A nanobody against an XRE family transcriptional regulator

The starting design is a 117-residue nanobody modelled against an XRE family transcriptional regulator from an unclassified Caudoviricetes virus, possibly a single domain of that protein. All structures and binding effects described here are computed, and none is measured. Residues are numbered sequentially along each chain, without an antibody numbering scheme.

Target sequence: MKLMSVGELLKDGYLEPSGMSLNELASKLEVSPSSLSRVITGKSVLTVEMAIKLESVWPRKAYTWLHHQLKHQLQEVGYYD

Starting nanobody: QVQLVESGGGLVQAGDSLRLSCAASGRSFEDYDLGWFRQAPGKERERVASISHDGFETDYADSVKGRFTISRDNAKRTLYLQMNTLKPEDTAVYYCAASREFGPLYWGQGTQVTVSS

The predicted pose of the binder on its target:
Amino acid sequence: MKLMSVGELLKDGYLEPSGMSLNELASKLEVSPSSLSRVITGKSVLTVEMAIKLESVWPRKAYTWLHHQLKHQLQEVGYYD
Amino acid sequence: QVQLVESGGGLVQAGDSLRLSCAASGRSFEDYDLGWFRQAPGKERERVASISHDGFETDYADSVKGRFTISRDNAKRTLYLQMNTLKPEDTAVYYCAASREFGPLYWGQGTQVTVSS
Repeated sequence: MKLMSVGELLKDGYLEPSGMSLNELASKLEVSPSSLSRVITGKSVLTVEMAIKLESVWPRKAYTWLHHQLKHQLQEVGYYD
Repeated sequence: QVQLVESGGGLVQAGDSLRLSCAASGRSFEDYDLGWFRQAPGKERERVASISHDGFETDYADSVKGRFTISRDNAKRTLYLQMNTLKPEDTAVYYCAASREFGPLYWGQGTQVTVSS
């Protein structure tokens, strides 16, 4: 089964259902909107620092975000065949 | 398919304690990261506390550190928030929320906490 990227998961699973704008989330996380946008679009990885900051908005822990990202990254290079 | 139901809210005076409960229905409660959030009238919802699926990692908003304690009981499928030394600023609707690696985010309906001075 193909996993969503962590950026797709954040956008489609959390941000859009919440009704929060990207700018509102960036403000809550105290990050720039451009850095958050790059994570959502897959142009940058989700960092440990940003994953910790996401804990202020949703119950999902930093470990759970980063574990998903790792599994997706392994899948993308064919690790699971 | 998880339903979350909060209870234990009410009207109390400043300095009092309350214990909130969040009962979960459905399977695999032990796989969920859990949290308490609150929303006061006219304000954005904010995190109060969170606890990891294995129970080892807890975190708290600065405004409640030292006064509130989050805990979970996997056997009873229940999340708790012990709220001590309540302040009028703690007045809000309190929501529990649950997330695991695969599946949707779940929210409860909320329980009102009102702290009078």

The binder sits over a target loop made of Trp58, Pro59, Arg60 and Lys61, and reaches the helices around it. Its Asp33, in CDR1, hydrogen bonds to the target's Thr64 and Lys61 backbone, while Ser50, in CDR2, also bonds to Lys61. In CDR3, Ser99 bonds to the target's Tyr14, Ala97 rests against Pro59, and Leu105 meets Tyr14, Trp58 and Pro59. Framework residue Phe37 covers the target's Val57 through Pro59. This design is the first baseline, meaning the best so far, on which each new design is built and against which it is judged.

With arginine in place of Ser52 and glycine in place of Pro104, the binder's predicted affinity rises sharply. In CDR2, Ser52 only grazes the target's Lys61, whereas the longer arginine lies against both Lys61 and Tyr63. Gly104 brushes the target's Tyr14, where proline has no lasting contact, and the binder's Arg47 gains a salt bridge to the target's Glu55. Added reach and a more flexible CDR3 could both help. Both mutations enter the baseline.

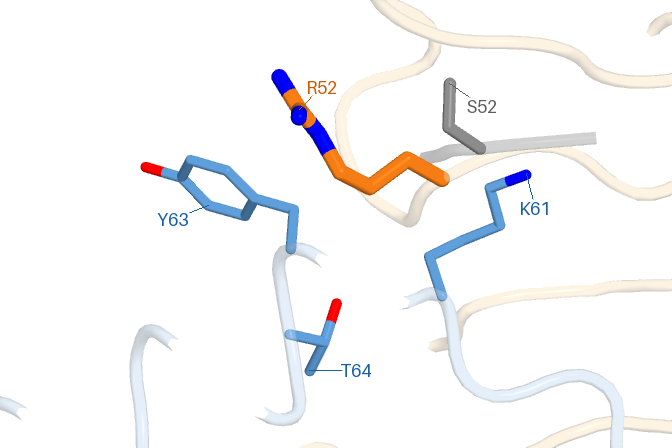
Arginine in place of Ser52 near the target's Lys61, Tyr63 and Thr64, with the old side chain gray, the new one orange and target residues blue. Throughout, dashed lines are the polar contacts of just the one model drawn; the text follows the consensus of the predictions, so the two can differ.

The binder is altered by aspartate in place of Glu57 and serine in place of Gly103. Its modelled grip loosens. Asp57 forms a salt bridge with the target's Lys61 but remains near the like-charged Glu55, and Ser103 gives up glycine's light contact with the target's Leu9 and Tyr14. Even a further salt bridge, from the binder's Glu101 to the target's Arg60, does not rescue the design. The baseline stands.

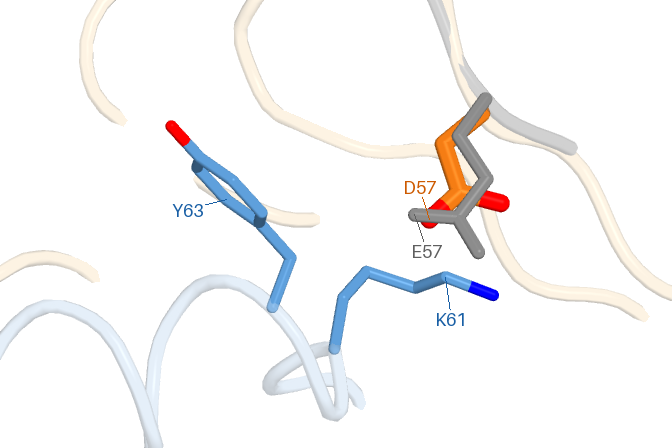
Aspartate in place of Glu57, with the target's Lys61 and Tyr63.

The predicted consequence of leucine in place of Arg52 and glycine in place of Ser99 is weakened binding. Leucine still meets the target's Lys61 but no longer Tyr63, and glycine has no hydroxyl to bond with Tyr14. The binder's Arg47 also loses its salt bridge. Either shortened side chain could account for the decline, and neither is kept.

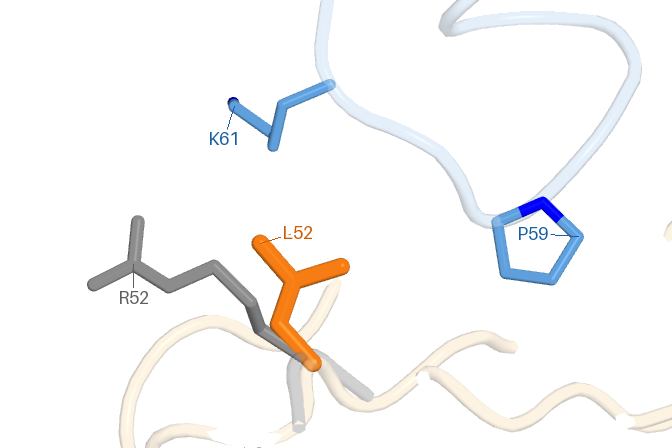
Leucine in place of Arg52 near the target's Pro59 and Lys61, with the old binder laid onto the new pose.

With lysine in place of Glu101 and valine in place of Leu105, engagement with the target likely intensifies. Lys101 keeps the backbone hydrogen bond to the target's Arg60 but gives up glutamate's contacts with Thr64, His67 and Lys71. Val105 meets the same target residues as leucine, and the binder's Ser99 now also rests against Tyr14. The smaller valine may let CDR3 settle more snugly, though the contacts do not clearly explain the gain. Both mutations join the baseline.

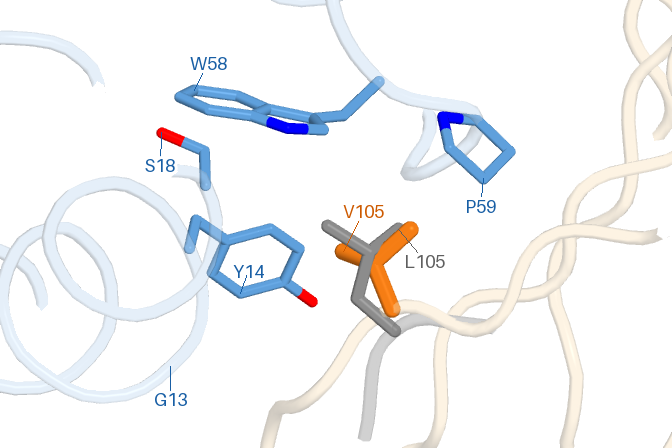
Valine in place of Leu105, with the target's Gly13, Tyr14, Ser18, Trp58 and Pro59.

A design with leucine in place of both Ile51 and Gly103 will presumably bind far more weakly than the baseline. It yields no reliable bound structure, so there are no new contacts to read. Gly103 sits at the fringe of the target's Leu9, Tyr14 and Arg60, where a side chain might disturb the shape of CDR3, while Ile51 only skims Lys61. The baseline is unchanged.

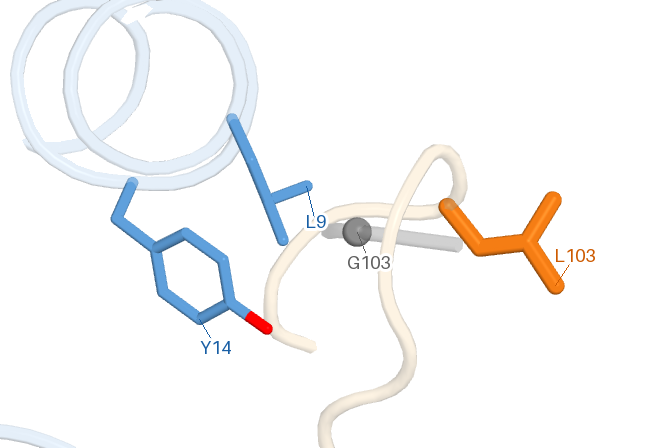
Leucine in place of Gly103 near the target's Leu9 and Tyr14, with the variant laid onto the earlier pose.

The design with glycine in place of Ile51 and aspartate in place of Arg100, set against the baseline, is a weaker predicted binder. Both positions keep their contacts, including the backbone bond from residue 100 to the target's Arg60. The losses lie elsewhere, as the binder's Ser50, Ser99 and Phe102 rest less closely against the target's Lys61, Tyr14 and Leu3, respectively. Removing isoleucine may deprive CDR2 of internal support. Neither mutation is retained.

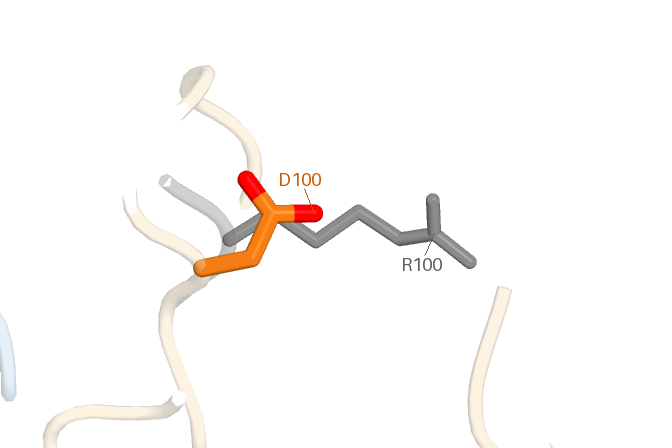
Aspartate in place of Arg100, with no target residue close enough to be drawn.

With valine in place of Ala98 and lysine in place of Gly103, computed affinity falls. Valine, like alanine, only brushes the target's Pro59, so its extra bulk adds no contact. Lysine loses glycine's faint contacts and finds no stable partner, again suggesting that a side chain has little to offer here. The baseline holds.

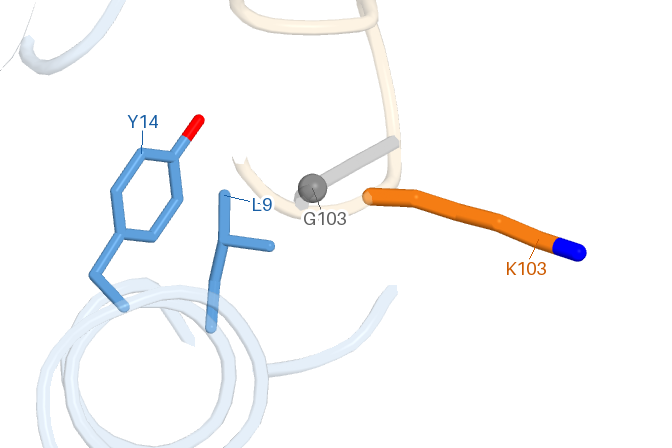
Lysine in place of Gly103, with the target's Leu9 and Tyr14.

The binder is again altered by aspartate in place of Glu57 and serine in place of Gly103, now alongside Lys101 and Val105. Its predicted grip loosens. Asp57 again pairs with the target's Lys61, Ser103 again drops out of contact, and the binder's Ser99 no longer lies flush with the target's Tyr14. In both settings the added salt bridge is not enough, and the pair is discarded.

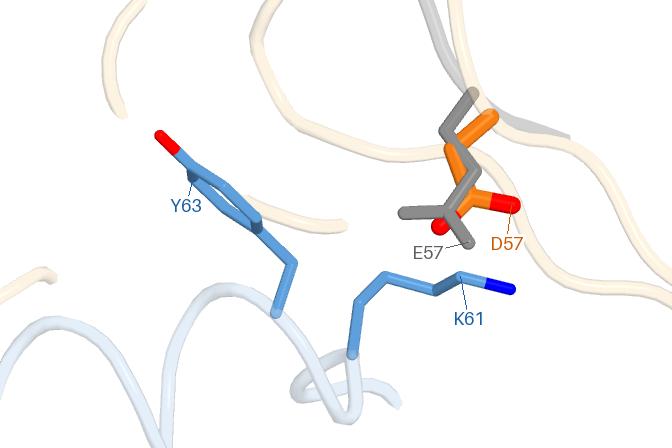
Aspartate in place of Glu57, shown beside the target's Lys61 and Tyr63.

The expected consequence of alanine in place of Ile51 and leucine in place of Ala97 is greatly weakened binding. No dependable complex emerges. Ala97 sets its methyl group directly against the target's Pro59, so leucine may be too large, though trimming residue 51 could also contribute. The baseline stays.

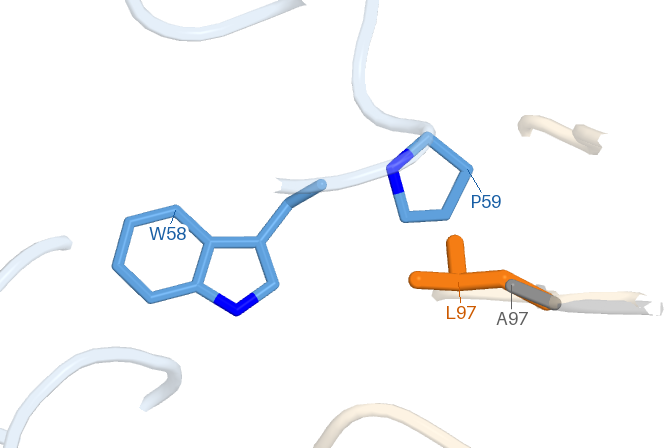
Leucine in place of Ala97 near the target's Trp58 and Pro59, with the variant laid onto the earlier pose.

With serine in place of Arg52 and leucine in place of Val105, both returns to starting residues, engagement likely fades markedly. Leucine meets the same target residues as valine, but serine loses the target's Tyr63 and hardly reaches Lys61. The binder's Asp33 and Ser50 also make less contact with the target's Thr64 and Lys61. The retained Gly104 and Lys101 thus seem insufficient without Arg52, Val105 or both, which stay in the baseline.

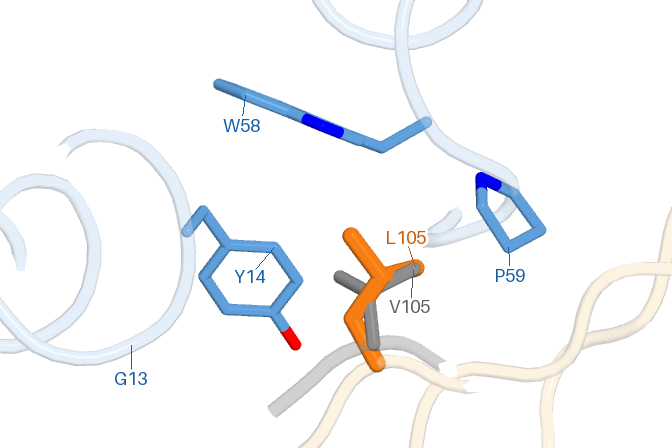
Leucine in place of Val105, with the target's Gly13, Tyr14, Trp58 and Pro59.

A design with isoleucine in place of Asp33 and aspartate in place of Ser99 will presumably show much weaker binding. The model cannot place it with confidence. Isoleucine cannot reproduce Asp33's hydrogen bonds to the target's Thr64 and Lys61 backbone. Asp99 might seem to suit the target's Arg60, but it brings bulk and charge to a spot that may fit only a small hydroxyl. Both are dropped.

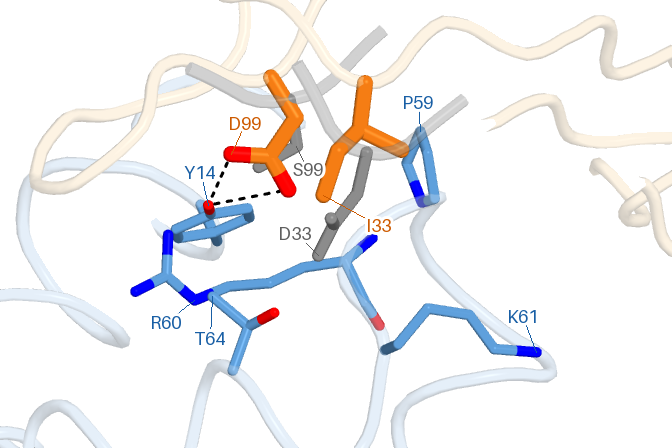
Aspartate in place of Ser99 and isoleucine in place of Asp33, with the target's Tyr14, Pro59, Arg60, Lys61 and Thr64.

The design with proline in place of Ser50 and threonine in place of Lys101 is a far weaker predicted binder than the baseline. Thr101 preserves the backbone bond to the target's Arg60, but proline loses serine's bond to Lys61. The binder's Arg52 also leaves Lys61, Arg47 trades its salt bridge for a bond to the target's Glu55 backbone, and Ile51 now meets Glu55 and Pro59. This suggests a shifted CDR2 face, plausibly from proline's rigid backbone. The baseline remains.

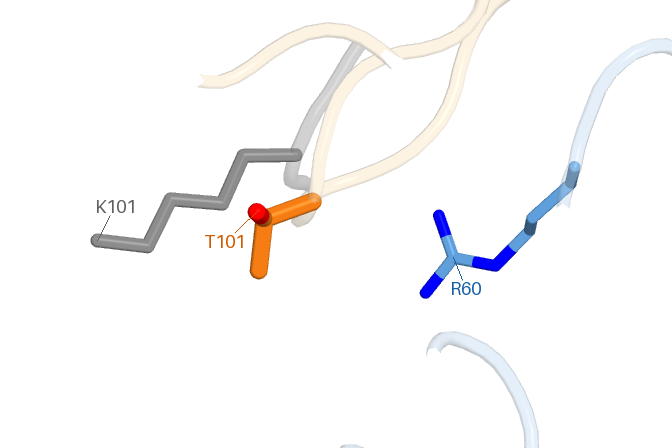
Threonine in place of Lys101, with the target's Arg60.

With lysine in place of Asp59 and glycine in place of Ser99, predicted affinity falls steeply. No credible pose is found. The binder's Asp59 lies near the target's Glu55, so reversing its charge looks helpful on paper, but any benefit is hidden in a design that also removes the Ser99 bond to the target's Tyr14. Neither mutation is kept.

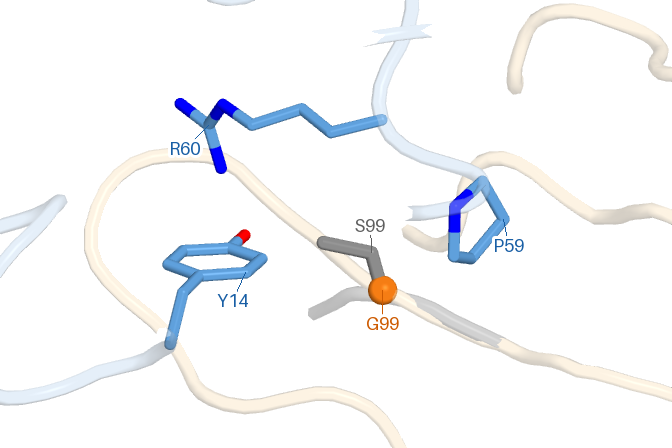
Glycine in place of Ser99 near the target's Tyr14, Pro59 and Arg60, with the variant laid onto the earlier pose.

The binder is altered by leucine in place of Arg52 and valine in place of Ser99. Its computed grip loosens greatly, and its placement becomes uncertain. Leucine lacks arginine's reach toward the target's Tyr63, and valine puts a branched, nonpolar group where a hydroxyl bonds to Tyr14. The baseline is unaffected.

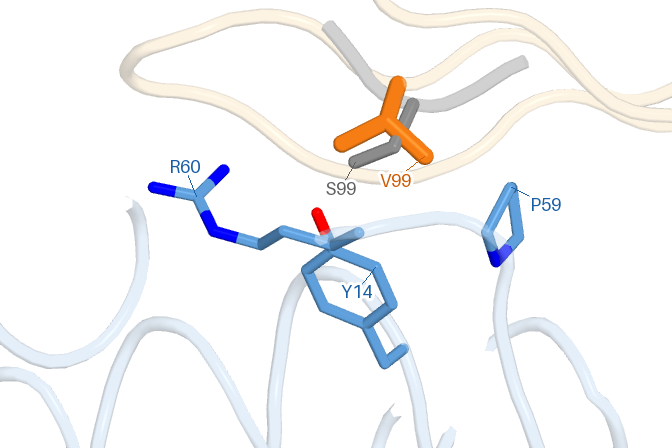
Valine in place of Ser99, with the target's Tyr14, Pro59 and Arg60.

The predicted consequence of arginine in place of Asp33 and phenylalanine in place of Glu57 is severely weakened binding. No trustworthy complex results. Arg33 would put a long, positive side chain beside the target's Arg60 and Lys61, and Phe57 removes another acidic neighbor of Lys61. Charge mismatch is a reasonable inference, and both are rejected.

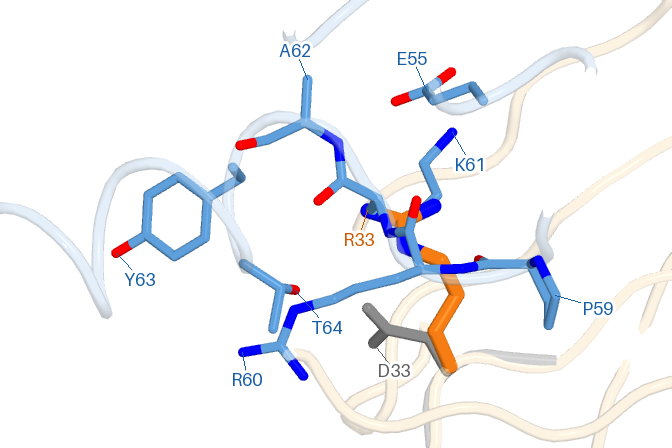
Arginine in place of Asp33 near the target's Glu55 and Pro59 through Thr64, with the variant laid onto the earlier pose.

With alanine in place of Gly35 and serine in place of Arg100, engagement likely intensifies. Alanine's methyl group rests against the target's Pro59, which glycine scarcely reaches. Ser100 keeps the backbone bond to the target's Arg60 while removing a positive charge near it. The binder's Phe37 trades the target's Pro59 for Ser56, and Ser99 and Phe102 lose some contact with the target's Tyr14 and Leu3. A filled gap and reduced repulsion are both plausible causes, and both mutations enter the baseline.

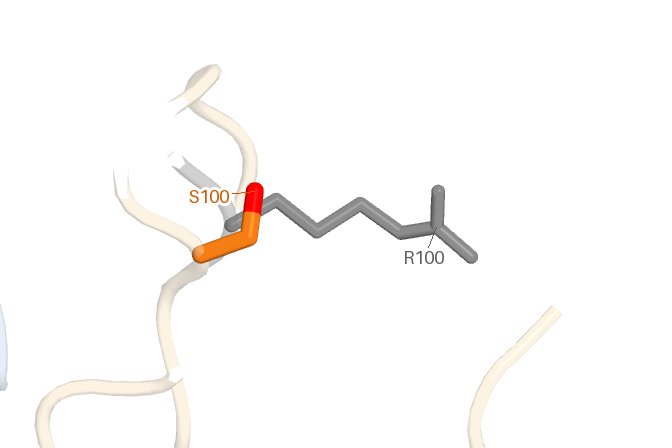
Serine in place of Arg100, with no target residue near enough to appear.

A design with tyrosine in place of Arg52 and glutamine in place of Ser99 will presumably bind much more weakly. It has no well-defined bound pose. A rigid ring may not follow arginine's path along the target's Lys61 and Tyr63, and glutamine may be too long for serine's place among Tyr14, Pro59 and Arg60. The baseline stands.

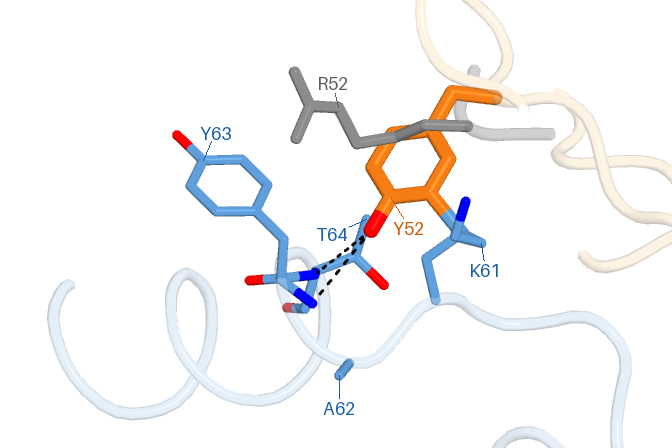
Tyrosine in place of Arg52, with the target's Lys61, Ala62, Tyr63 and Thr64.

The design with tryptophan in place of Ile51 and phenylalanine in place of Ala97, set against the baseline, is a far weaker predicted binder. It cannot be positioned reliably. Phenylalanine probably crowds the target's Pro59, as leucine may, and tryptophan could distort CDR2. Neither carries forward.

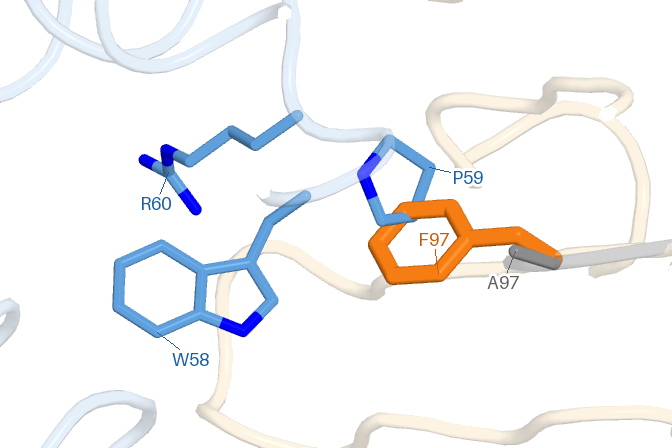
Phenylalanine in place of Ala97 near the target's Trp58, Pro59 and Arg60, with the variant laid onto the earlier pose.

With aspartate in place of Ala35 and leucine in place of Gly103, modelled affinity drops sharply. Again no convincing complex forms. Aspartate would press a charge against the target's nonpolar Pro59, and leucine adds bulk where every replacement for glycine accompanies a predicted loss. Both are set aside.

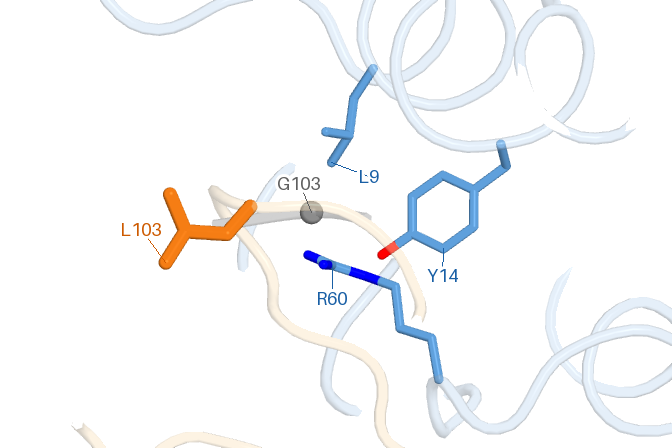
Leucine in place of Gly103 near the target's Leu9, Tyr14 and Arg60, with the variant laid onto the earlier pose.

The best design overall therefore carries Ala35, Arg52, Ser100, Lys101, Gly104 and Val105. It is predicted to bind far better than the start, with a confidently modelled interface.

Final nanobody: QVQLVESGGGLVQAGDSLRLSCAASGRSFEDYDLAWFRQAPGKERERVASIRHDGFETDYADSVKGRFTISRDNAKRTLYLQMNTLKPEDTAVYYCAASSKFGGVYWGQGTQVTVSS

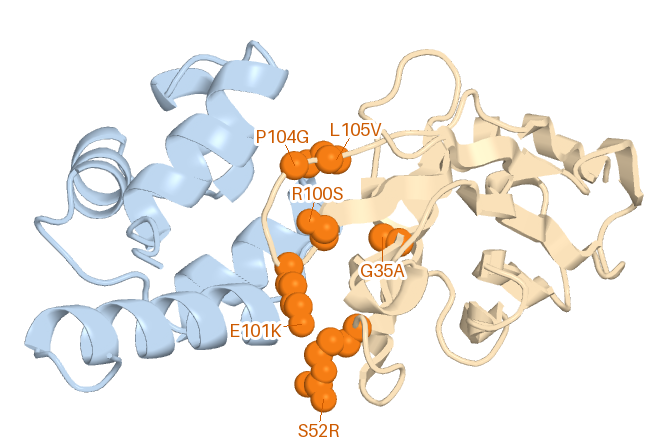
The final complex, with the target pale blue, the binder pale orange and side chains that differ from the start as orange spheres.

Because the mutations come in pairs, individual preferences remain inferences. The predictions favor small nonpolar side chains around the target's Pro59: alanine at binder positions 35 and 97 and valine at 105, with Phe37 covering the neighboring target residues. Around the target's Lys61, they favor Asp33 and Ser50 for hydrogen bonds, Glu57 for a salt bridge, and the long Arg52 reaching to Tyr63. Ser99 supplies a small hydroxyl for the target's Tyr14, while binder positions 100 and 101 hold Arg60 through their backbones. In the framework, Arg47 and Glu44 pair with the target's Glu55 and Lys28.

The predictions disfavor bulk at binder position 97, charge at 35, proline at 50, any side chain at 103, and the replacements tried for Asp33, Ile51, Arg52 and Ser99. The binder's Glu57 and Asp59 still lie near the target's Glu55, and whether relieving that repulsion helps remains open. Overall, they favor a close fit around the target's Trp58 to Lys61 loop with its hydrogen bonds intact, more than extra bulk or an added salt bridge.